# Mutating a minibinder against a Cache domain-containing protein

A phenylalanine on a target helix, met by a binder tryptophan, marks this site on a Cache domain-containing protein from Alphaproteobacteria. The binder has 69 residues and two helices.

Target sequence: MKYAVFAVILAAGPACADQYTAVMTTFARDSIVGWAEAPVLIEEIVAQNAEHAGLSQADIDEMDRQWRNQVGQGNRPIVEPVLSNPAADYLRQIVEESGGIVTEVFIMDNRGLNVAASDPTSDYWQGDEAKFTETYGKGASALHIGDIEFDDSTQSYQGQVSVPVMGPGGAVIGAMTVGLNAEMLF

Starting binder: QEMTIEEEIEMLRMVIIMLARRIAELLRELREEGGESSAEFFRKSKQVQHLFRWLMRQIRRLIQLLRQQ

Folding the sequences together gives this model.
């Protein structure tokens, strides 16, 4: 007995899905990896990895809650150190030099906590998100490309791409995420 | 994650075409909208410079791969 199992595979057209992946892959390889090698970023991550070595997950959850409570406030003591350090200054320079093609940049420590950011993020802790789990834990060549999503704060569509940050001796010490304005590229 | 050389060449062709088109569009906007604010003109000029550097890196990479053919 024969019967035909016909599976209709509906894939995104090559013009949209292939182009997005190609743009994000080449951008990560040719720009983001080089930025992630900057000593100022590595130094800040190494320092925070050491400082936060003893935190429990409960400590991290509380810090993340404090961040979310503070991020929209004028007084934001858990947020300000992430925005006001030499690594954050470097990340803001990346955003400015792109003319807004890069919308945001942030780096994470070995727990997935923000170390430095060009602008406030919605959460302090990224450790359960793919931008961290698909980079920090997956080796030096790892790459995560997020879906294009509408960002309410900028009223524009953006895509995120993430890479691991390599430390002295070649070990992965953290991760870096870059947002790109999809409307300016497509 | 592993791409063949031919797959990478095709990816680079797509990216080069997209970047060249975006640069041409921005350059046209700068010529036609020359009365825009200084800040907007400066911002678009930065965008062109950023995209052009990116484009040139992809072209150099493509040439390198074509030499391996």
């Amino acid at each position: 007995m024969k019967y035909a199992v016909f599976a209709v595979i509906l894939a995104a057209g090559p013009a949209c899905a292939d182009q997005y992946t190609a743009v994000m892959t080449t951008f990560a390889r040719d720009s983001i990896v080089g930025w992630a090698e900057a000593p100022v970023l590595i130094e800040e991550i190494v320092a925070q990895n050491a400082e936060h070595a003893g935190l429990s997950q409960a400590d991290i959850d509380e810090m993340d809650r404090q961040w979310r409570n503070q991020v929209g406030q004028g007084n934001r003591p858990i947020v300000e150190p992430v925005l006001s350090n030499p690594a954050a200054d470097y990340l803001r320079q990346i955003v400015e030099e792109s003319g807004g093609i890069v919308t945001e940049v942030f780096i994470m420590d070995n727990r997935g906590l923000n170390v430095a950011a060009s602008d406030p993020t919605s959460d302090y802790w990224q450790g359960d998100e793919a931008k961290f789990t698909e980079t920090y834990g997956k080796g030096a060549s790892a790459l995560h490309i997020g879906d294009i999503e509408f960002d309410d704060s900028t009223q524009s569509y953006q895509g995120q791409v993430s890479v691991p940050v390599m430390g002295p001796g070649g070990a992965v010490i953290g991760a870096m995420t870059v947002g790109l304005n999809a409307e300016m590229l497509f | 994650q592993e791409m063949t050389i031919e797959e990478e060449i095709e990816m680079l062709r797509m990216v080069i075409i997209m970047l060249a088109r975006r640069i041409a569009e921005l350059l046209r906007e700068l010529r036609e909208e020359g009365g825009e604010s200084s800040a907007e003109f400066f911002r678009k000029s930065k965008q062109v410079q950023h995209l052009f550097r990116w484009l040139m890196r992809q072209i150099r990479r493509l040439i390198q791969l074509l030499r391996q053919q």

Every gain, loss and unchanged result described here, like every structure, is a computed estimate rather than a measurement.

## 1. M18I

Q: On the binder's first helix, M18 rests against target Q19 and V23. How does M18I fare?

A: It outperforms the starting design in silico and is kept. I18 touches the same two residues, so its stiffer, branched side chain may simply fit them better.

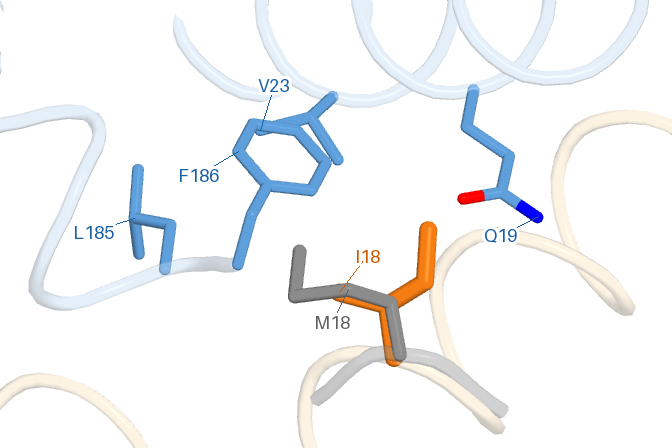
M18I is shown with the old side chain in gray, the new in orange, and target Q19, V23, L185 and F186 in blue. Here and below, any dashes link polar atoms that lie close in one sampled model; the text goes by what most predictions agree on, which may be fewer bonds.

## 2. I18R

Q: What if I18R replaces that isoleucine, which lies against target Q19 and V23?

A: The mutant underperforms by a wide margin, and I18 stays. No reliable binding arrangement emerges, probably because a long, charged side chain suits this largely nonpolar spot poorly.

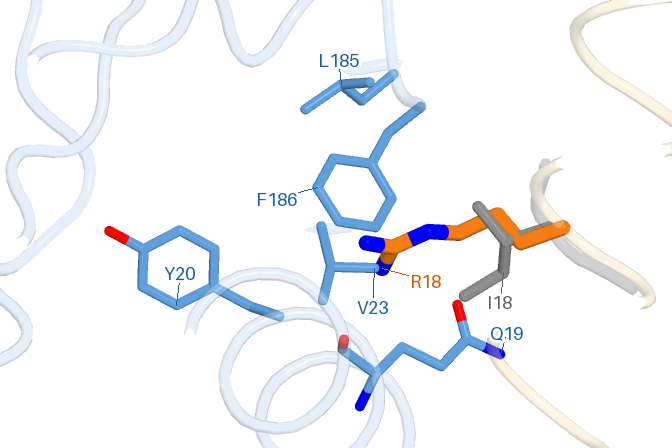
I18R is overlaid on the earlier pose, near target Q19, Y20, V23, L185 and F186.

## 3. I5L

Q: Binder I5, early in the first helix, has no lasting contact with the target. What does I5L do?

A: It ties with the best design so far and is not kept. Leucine finds no steady partner either.

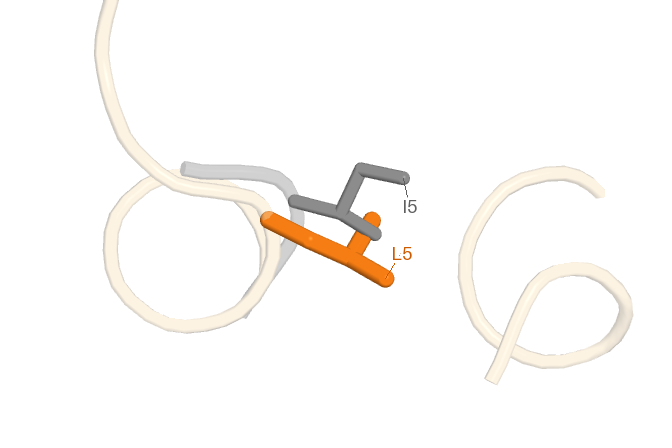
I5L is shown with no target residue close enough to draw.

## 4. L51K and Q58L

Q: On the binder's second helix, L51 touches target I101, while Q58 touches target T26 and hydrogen-bonds to D30. How do L51K and Q58L fare together?

A: The pair underperforms severely and is dropped. The binder can no longer be placed with confidence. A charge beside nonpolar I101 is a plausible cause, as is the loss of a hydrogen-bond donor, but neither mutation is tested alone.

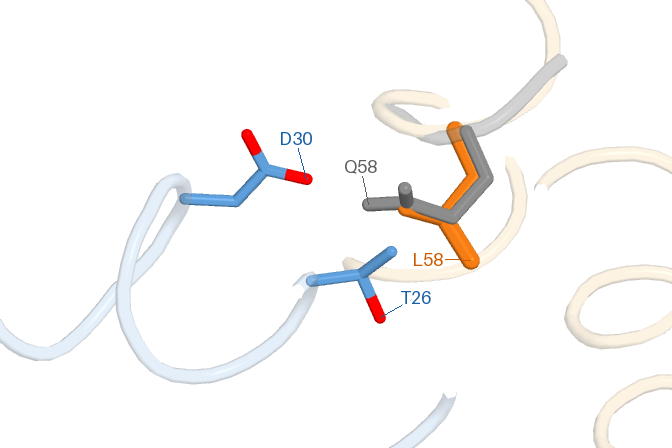
Q58L is overlaid on the earlier pose, beside target T26 and D30.

## 5. M3Y and Q58M

Q: M3, in the binder's opening loop, grazes target R29, and binder Q58 meets target T26 and D30. What follows from M3Y with Q58M?

A: This mutant outperforms the best design so far, and both mutations carry forward. Y3 brushes target T21, T25 and R29, while M58 lies against D30 without the hydrogen bond. Binder M11 loses target T26, and binder I18 loses target V23. These contacts do not readily explain the gain, and neither mutation can be credited alone.

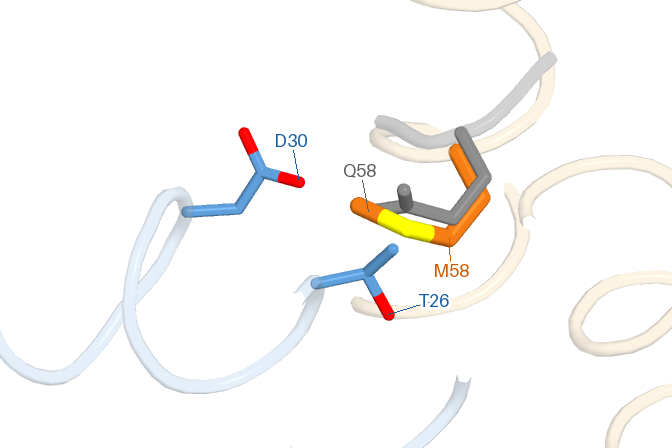
Q58M appears with target T26 and D30.

## 6. E25R

Q: Binder E25, on the first helix, makes no steady target contact. What happens when E25R reverses its charge?

A: In silico it underperforms heavily, so E25 remains. The prediction settles on no trustworthy complex, a result the contacts do not explain.

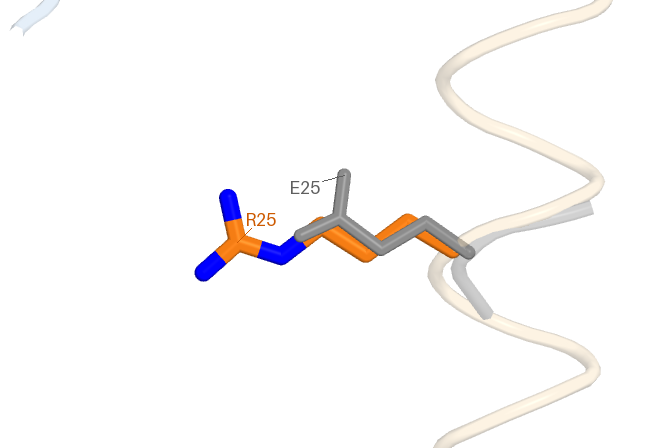
E25R is overlaid on the earlier pose, with no target residue near enough to draw.

## 7. Q47H

Q: Binder Q47, on the second helix, hydrogen-bonds to the backbone of target G99 and touches G99, I101 and M184. How does Q47H compare?

A: It underperforms and is set aside. H47 still touches I101 and M184 but leaves G99, bonding to the M184 backbone instead. Binder I18 regains target V23, while binder R43, W54 and R57 lose contacts with target G99, V23 and S31, respectively. Glutamine's bond to the G99 loop may help seat the whole helix.

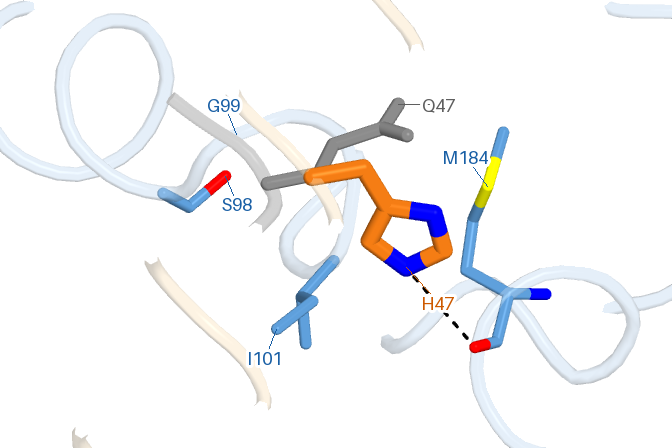
Q47H is shown among target S98, G99, I101 and M184.

## 8. H50F

Q: One turn along the binder helix, H50 sits against target S98 and I101. What is the effect of H50F?

A: By a large margin, the mutant outperforms the best design so far and replaces it. F50 keeps both contacts and adds target F27 and V102. A larger, wholly nonpolar ring probably fills this hydrophobic patch better than polar histidine does.

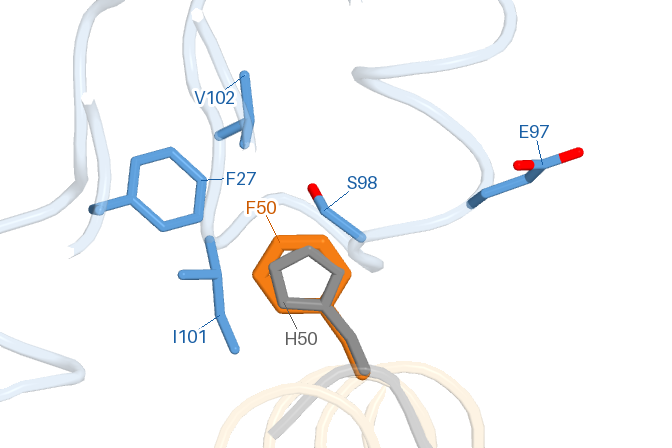
H50F appears with target F27, E97, S98, I101 and V102.

## 9. I5L and E25R

Q: Neither I5 nor E25 of the binder steadily touches the target. With F50 in place, what do I5L and E25R do together?

A: Performance is essentially unchanged, and neither is kept. The new residues make no steady contacts, while binder Y3 slips off target T25.

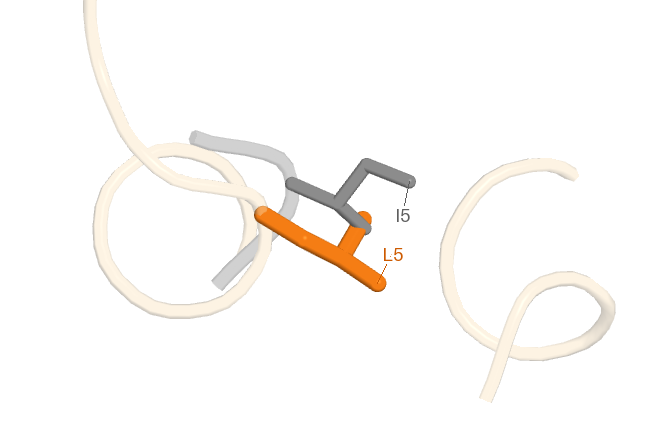
I5L is pictured with no target residue in drawing range.

## 10. I18V and E25R

Q: Binder I18 now touches only target Q19, and binder E25 has no steady partner. How does I18V with E25R fare?

A: The mutant draws level with the best design so far, which stands. V18 touches target Q19 and V23, R25 stays unengaged, and binder M14 gains target A22. Another branched, nonpolar residue seems acceptable at position 18.

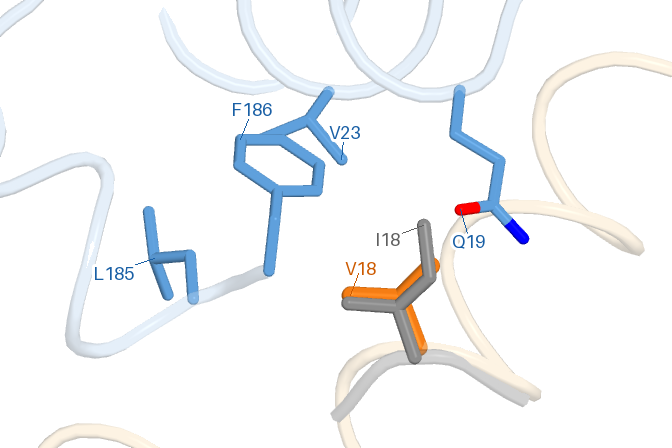
I18V is shown near target Q19, V23, L185 and F186.

## 11. E25R

Q: Binder E25 still lacks a steady target contact. What does E25R alone do in the design carrying F50?

A: It makes no real difference and is left out. R25 forms no lasting contact. Since the same mutation underperforms heavily in mutant 6, F50 may make the modelled interface more tolerant of changes elsewhere.

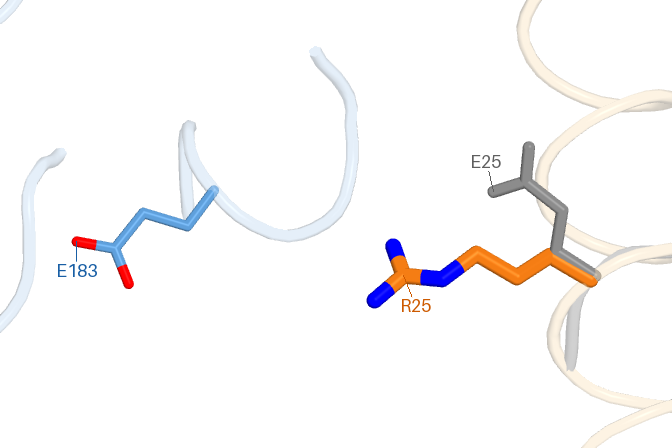
E25R appears with target E183.

## 12. I5L

Q: Binder I5 remains without a steady target partner. How does I5L alone fare alongside F50?

A: The result is a tie, and I5 stays. L5 is equally unengaged, and binder M11 loses target T25 at no evident cost.

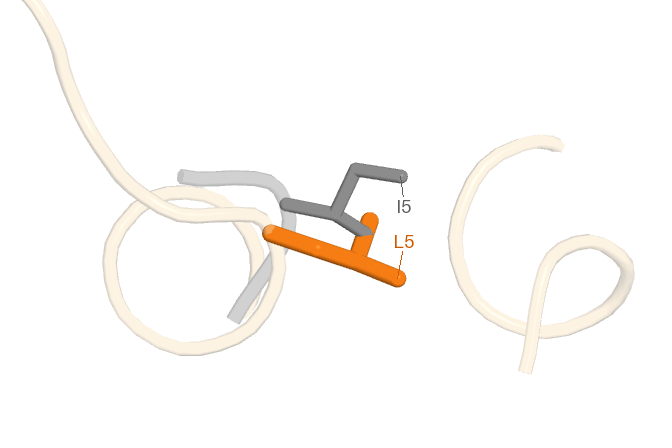
I5L is shown without target residues, none being close enough.

## 13. L12T and F50I

Q: Binder L12, on the first helix, grazes target T26, while binder F50 meets target F27, S98, I101 and V102. What comes of L12T with F50I?

A: The mutant greatly underperforms and is discarded. T12 has no steady contact, and I50 holds only S98 and I101. The binder's opening loop loses target T25 and R29, although binder E8, M14 and K46 gain contacts with target R29, A22 and E96, respectively. Losing the ring's reach to F27 and V102 is the likeliest cause, but L12T may contribute.

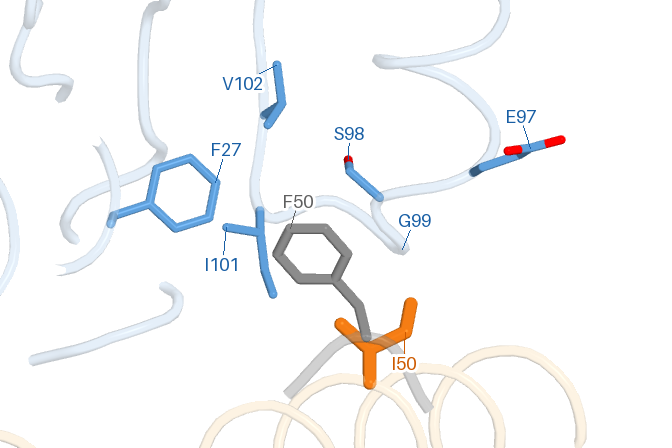
F50I is shown with target F27, E97, S98, G99, I101 and V102.

## 14. V48Y

Q: Binder V48, on the second helix, has no persistent target contact. What does V48Y change?

A: The mutant performs about the same and is not adopted. Even the much larger tyrosine finds no steady partner, suggesting that this position faces away from the site.

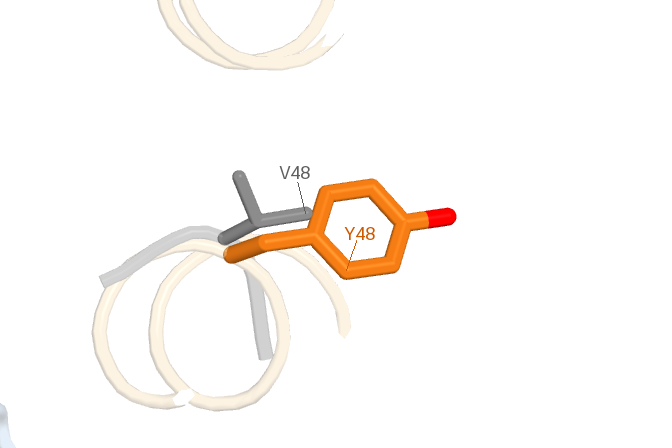
V48Y appears with no target residue near enough to draw.

## 15. E32A

Q: Late in the binder's first helix, E32 makes no regular target contact. How does E32A compare?

A: It matches the best design so far, and E32 is retained. Alanine makes no steady contact either, so the charge appears unimportant to the interface.

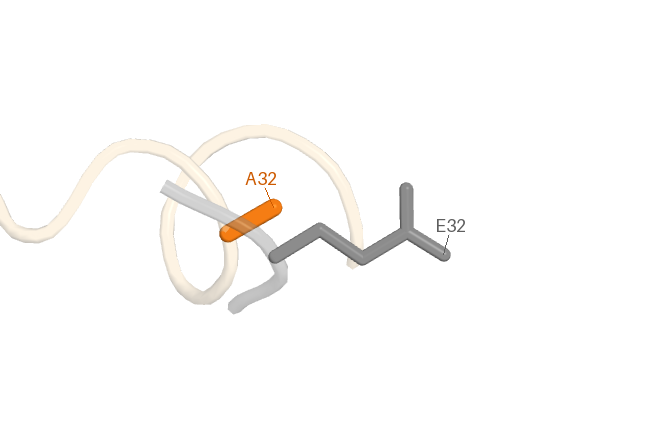
E32A is pictured with no target residue within drawing distance.

## 16. Y3F

Q: In the best design so far, binder Y3 leans on target T25 and R29. What happens with Y3F?

A: Little changes in silico, so Y3 stays. F3 keeps both contacts, which suggests the hydroxyl is dispensable.

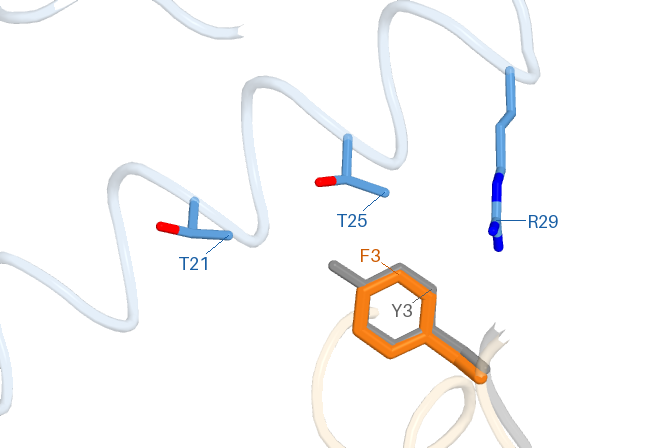
Y3F is shown beside target T21, T25 and R29.

## 17. M14H and V15L

Q: On the binder's first helix, M14 touches target D18 and Q19, and V15 touches target A22 and V23. How do M14H and V15L fare?

A: Together they underperform and are dropped. H14 hydrogen-bonds to Q19 but leaves D18, while L15 trades target A22 for T26. Binder Y3, M11 and R22 lose target R29, T25 and L185, respectively. The altered shapes may nudge the helix out of place, though the two effects cannot be separated.

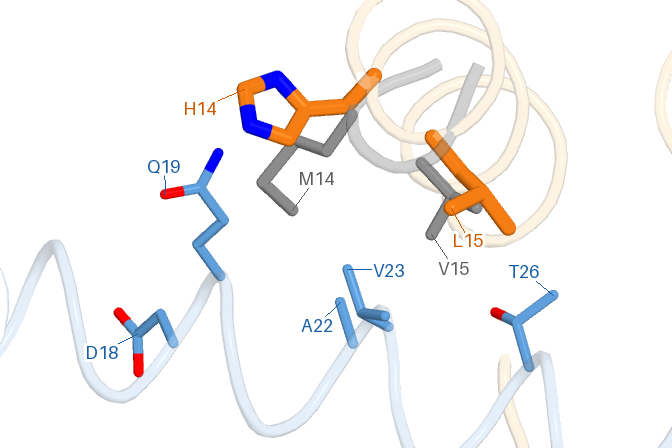
V15L and M14H appear with target D18, Q19, A22, V23 and T26.

## What this target wants from a binder

The best design overall is mutant 8, which carries M3Y, M18I, H50F and Q58M. It far outperforms the start in silico, and its interface is predicted with confidence.

Final binder: QEYTIEEEIEMLRMVIIILARRIAELLRELREEGGESSAEFFRKSKQVQFLFRWLMRMIRRLIQLLRQQ

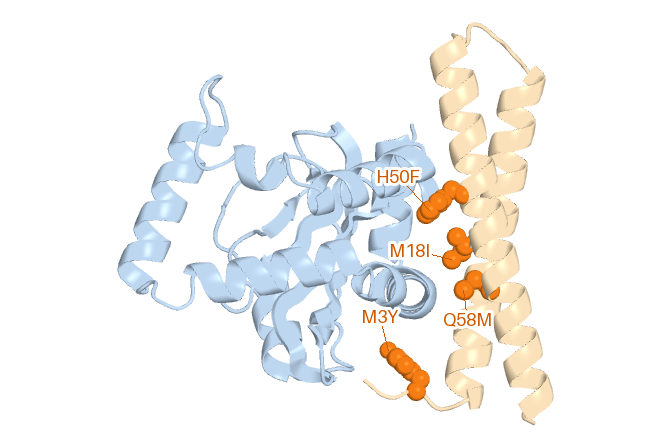
The final complex is shown with the target in pale blue, the binder in pale orange, and side chains that differ from the start as orange spheres.

Above all, the predictions favor phenylalanine at binder position 50, reaching target F27, I101 and V102. Binder L51 and W54 extend this nonpolar face, though neither is tested alone. Glutamine is preferred to histidine at position 47, where it bonds to the target's G99 backbone.

On the first helix, the predictions favor a branched, nonpolar residue at 18, with M14 and V15 retained. Tyrosine at 3 and methionine at 58 are favored as a pair, and phenylalanine serves about as well at 3. The mutations tried at binder positions 5, 25, 32 and 48 bring no predicted gain.

The predictions argue against arginine at 18 and against the pairs L51K with Q58L, L12T with F50I, and M14H with V15L. Arginine at 25 is tolerated only in the designs that already carry F50.